Side-chain swaps in a minibinder against a bacterial Cu-Zn superoxide dismutase

The target, a bacterial Cu-Zn superoxide dismutase: MSLAIALCWGMSACSSTSATTALAELVNTQGKKVGTIELKQVSEGVELRIAAEQLPPGSHGFHIHEIGKCEVPHFKSAGGHFNPTDKKHGKHSSQGAHAGDLENLVVDSQGKVTKSQVITGVTLEKGKAQSLLKDQGTALVIHEKADDYKTDPAGDSGSRIACGVIKAK

The starting minibinder, 69 residues long: QRPTPEQVLKMIDEVNAMIHYAQASPSSDRRLIRILKRIWRRILPILLRLVREEEARQARASGQPPPQQ

The site consisted mostly of target loops, plus helical K76 and S77, and the binder met it with two helices. All structures and binding effects described here were computed, and none was measured. Each mutant was made from the best design so far, the incumbent, and compared with it.

The first mutant carried K10I, at a helix 1 lysine with no lasting target contact. It ranked far worse and could not be placed confidently on the target. The contacts did not explain why.

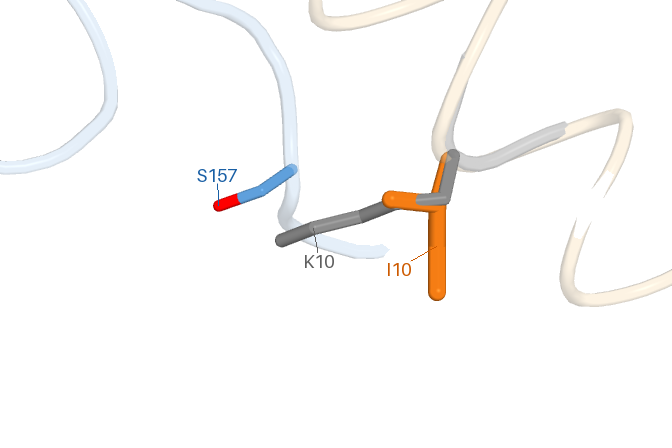
K10I overlaid on the incumbent's pose near target S157, with the old side chain gray, the new one orange and target residues blue. Here and below, any dashes link polar atoms that lie close in one sampled model; the text counts only contacts that most of the models share.

R41L and R52V changed helix 2. R41 had paired with target E66 and leaned on I67 and Q136, while R52 had paired with target E71. The mutant ranked far lower. No reliable pose emerged, plausibly because hydrophobic side chains cannot replace salt bridges.

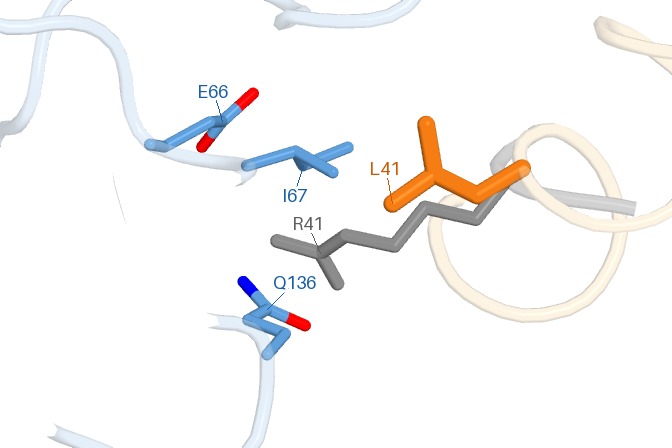
R41L with target E66, I67 and Q136.

H20D replaced a helix 1 histidine lying against target N83, and Q68W a tail glutamine without a steady partner. This mutant ranked better and became the incumbent. D20 hydrogen-bonded to target H98 and met P153, despite the like charge of nearby D152. W68 grazed target V72 and P73, and binder A24, R30 and P67 gained contacts. A short hydrogen-bond acceptor may suit this histidine-rich patch.

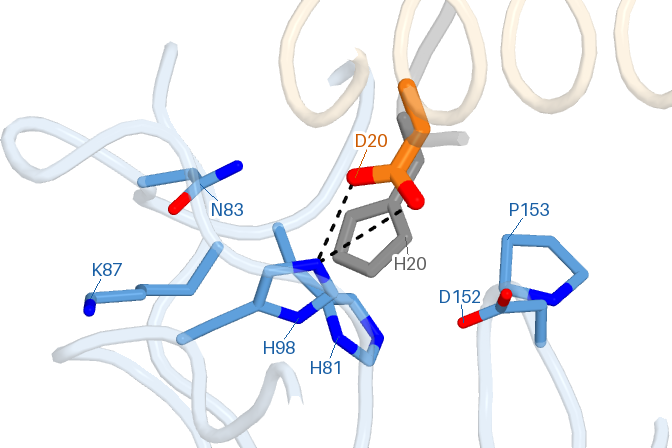
H20D with target H81, N83, K87, H98, D152 and P153.

Next came R30S and E55M in helix 2, where R30 had touched target D86 and E55 had hydrogen-bonded to target H74. The pair was expected to hurt binding greatly. The pose became uncertain, perhaps because both swaps removed a charged group suited to its partner.

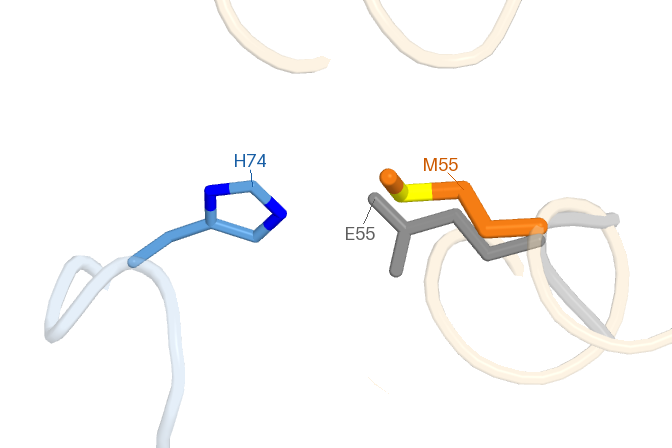
E55M overlaid on the incumbent's pose beside target H74.

L9Y and Q23S altered helix 1. L9 had rested on target H74, and Q23 had hydrogen-bonded to target D86 and the N83 backbone. The result ranked far worse. Y9 reached target H74 and K76, but S23, probably too short, touched D86 without either hydrogen bond. Binder K37 also lost its salt bridge to target E66.

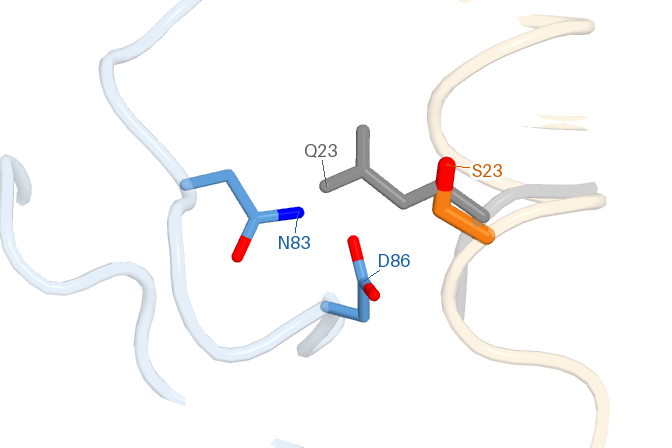
Q23S with target N83 and D86.

N16L, A24Y and R41K were tried together. N16 had skimmed target G79, G80 and R160, A24 had sat against K87 and K88, and R41 against I67 and Q136. This combination ranked far lower. L16 met target G79 and K41 paired with E66, but the binder shifted and lost hydrogen bonds from D20 and Q23. The bulky Y24, only brushing the target around N83, may have contributed.

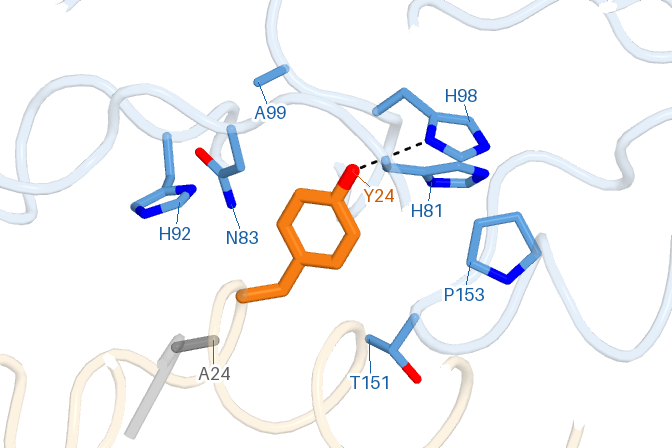
A24Y with target H81, N83, H92, H98, A99, T151 and P153.

Another mutant combined A24V, R30A and L48M, whose original residues had touched target K87 and K88, D86, and K76 and S77, respectively. It ranked much worse. V24 just grazed target N83, A30 had no stable partner, M48 lay against H74 and K76, and binder D20 lost its bond to H98. These scattered changes singled out no one swap.

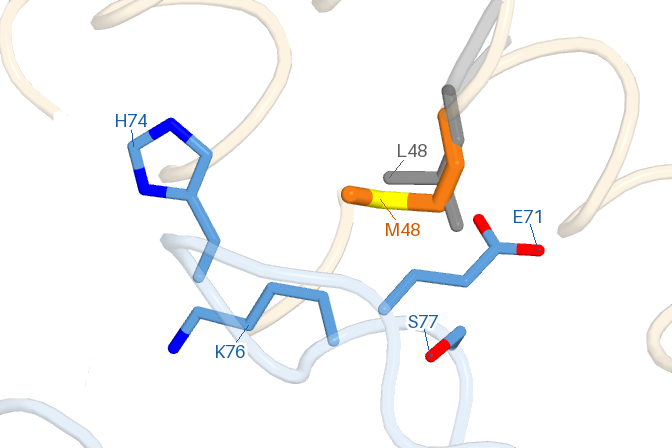
L48M with target E71, H74, K76 and S77.

R2N and P45R changed residues lacking steady target contacts, while the accompanying N16E changed the asparagine near target G79, G80 and R160. The set was expected to hurt substantially, and its pose was unreliable. Replacing a proline within helix 2 might have reshaped the binder, but the cause remained open.

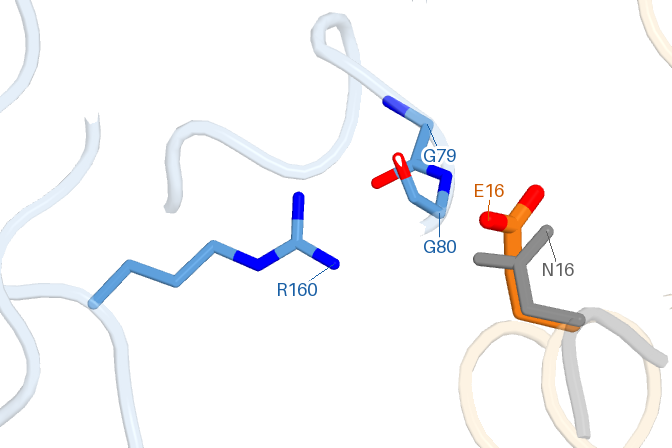
N16E with target G79, G80 and R160.

A24S, L48F and R52E followed. A24 had adjoined target K87 and K88, L48 had covered K76 and S77, and R52 had only brushed E71 and V72. The mutant ranked far below the incumbent, with no dependable placement. Phenylalanine may have crowded its site, or E52 may have repelled target E71.

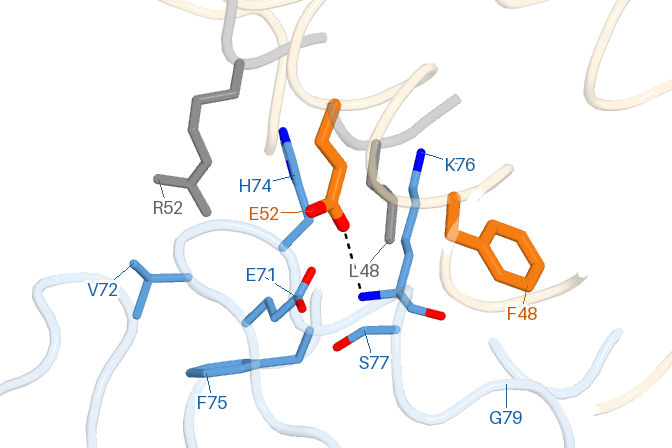
L48F and R52E with target E71, V72, H74, F75, K76, S77 and G79.

W68A removed the tail tryptophan that grazed target V72 and P73. The ranking was essentially unchanged, and the incumbent stayed. A68 grazed the same residues, although binder P67 lost touch with P73. The large ring thus seemed dispensable, pointing to H20D as the likelier source of the earlier gain.

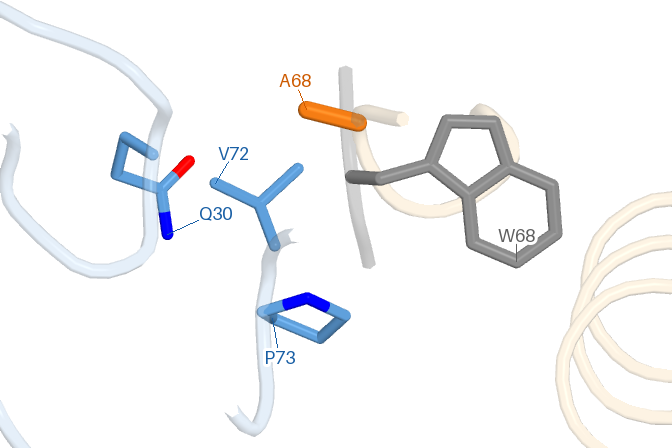
W68A with target Q30, V72 and P73.

L48Q alone replaced the helix 2 leucine lying against target K76 and S77. It was expected to hurt binding badly. Q48 instead hydrogen-bonded to the backbone of target E71 and V72, while binder L9 and I12 met K76. The new bonds apparently could not replace leucine's nonpolar fit, a reminder that added contacts need not improve a design.

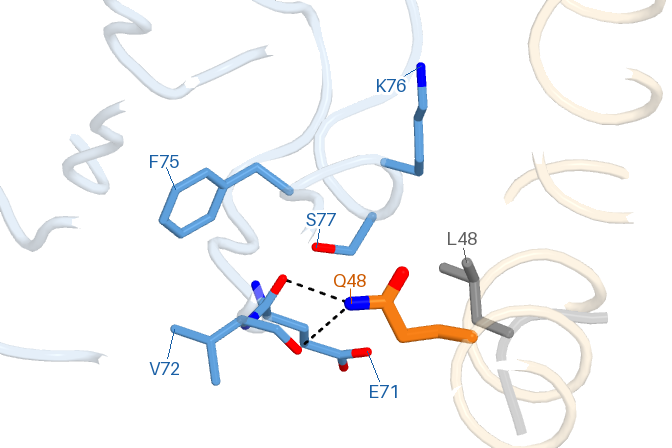
L48Q with target E71, V72, F75, K76 and S77.

K37L and P67A changed a helix 2 lysine paired with target E66 and a tail proline resting on target P73. Together they ranked far lower. L37 scarcely reached E66, A67 brushed target Q30, and binder Q23 lost its bond to the N83 backbone. The salt bridge was the likelier loss to matter, since the P73 contact had vanished harmlessly with W68A.

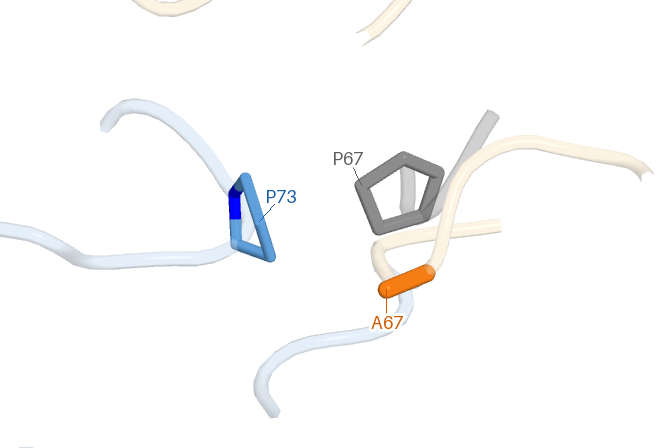
P67A with target P73.

N16D revisited the asparagine skimming target G79, G80 and R160. This mutant ranked higher and took over as incumbent. D16 made the same light contacts, and binder R30 lost touch with target D86, so contacts alone did not explain the gain. Attraction to R160 was a plausible reason. Glutamate had offered the same charge, but on a longer side chain and alongside other swaps.

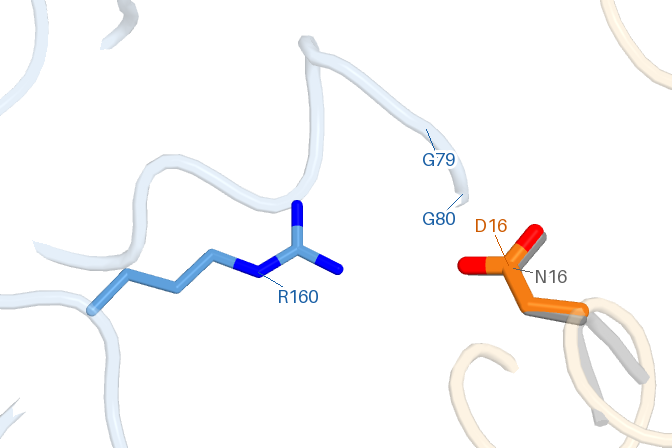
N16D with target G79, G80 and R160.

Q23H and K37Y put rings where Q23 had hydrogen-bonded to target N83 and D86 and K37 had paired with target E66. The mutant ranked far worse and had no trustworthy pose. Tyrosine could not supply the lysine's charge, and histidine may have lacked the glutamine's reach.

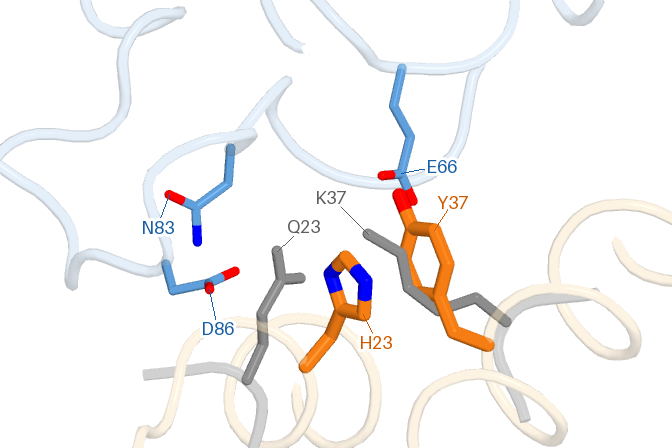
Q23H and K37Y overlaid on the incumbent's pose with target E66, N83 and D86.

A24V and L48Q were then combined, replacing the alanine beside target K87 and K88 and the leucine on K76 and S77. A large penalty was predicted, and the pose was uncertain. L48Q had ranked far worse alone, so this said little about valine.

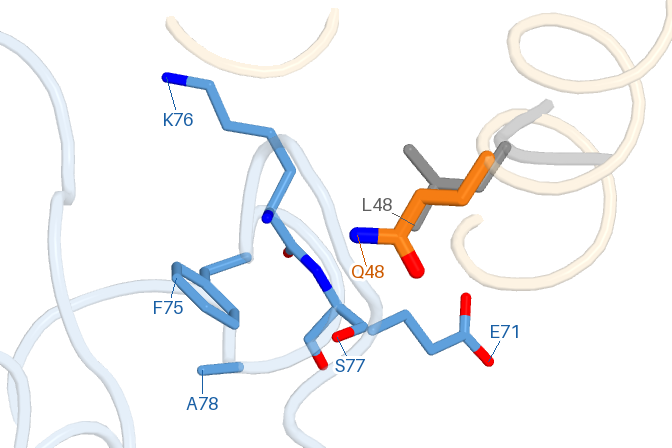
L48Q overlaid on the incumbent's pose with target E71, F75, K76, S77 and A78.

Q23E, A24N and Q69P came together. Q23 had bonded to target N83 and D86, A24 had touched K87 and K88, and the backbone of terminal Q69 had bonded to target Q30. The trio was expected to help and became the incumbent. E23 hydrogen-bonded to target N83, N24 lay against K88, and P69 against Q30 and V72. Binder D16 gained a salt bridge with R160, and D20 traded its H98 bond for one to N83. This polar network may explain the gain, though no swap was isolated.

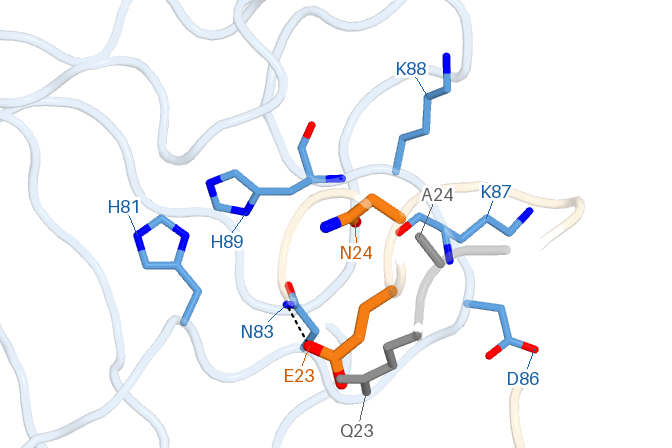
Q23E and A24N with target H81, N83, D86, K87, K88 and H89.

That mutant was the overall best, carrying N16D, H20D, Q23E, A24N, Q68W and Q69P. It ranked far better than the start, with a confidently predicted interface.

The final sequence: QRPTPEQVLKMIDEVDAMIDYAENSPSSDRRLIRILKRIWRRILPILLRLVREEEARQARASGQPPPWP

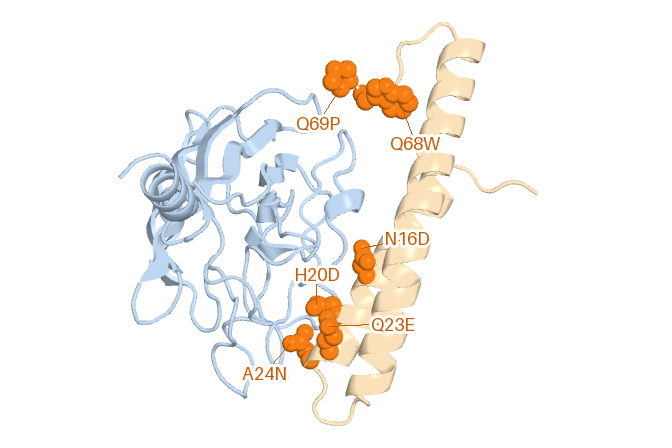
The final complex, with the target pale blue, the binder pale orange and side chains that differ from the start as orange spheres.

The predictions favored an acidic face on binder helix 1: D13 toward target K76, D16 toward R160, D20 accepting hydrogen bonds from H81 and N83, and E23 from N83. On helix 2 they favored keeping basic K37 and R41 at target E66 and R30 at D86, with R52 bonding to the V72 backbone and E55 to H74. Binder L9 and L48 supplied nonpolar packing around target H74, K76 and S77, while tail position 68 tolerated a large or small side chain.

The clearest swaps to avoid were L48Q and K10I, each predicted to be very costly alone. Hydrophobic replacements for the charged helix 2 residues, and tyrosine, valine or serine at binder position 24, also looked unfavorable, although that evidence came only from combined swaps.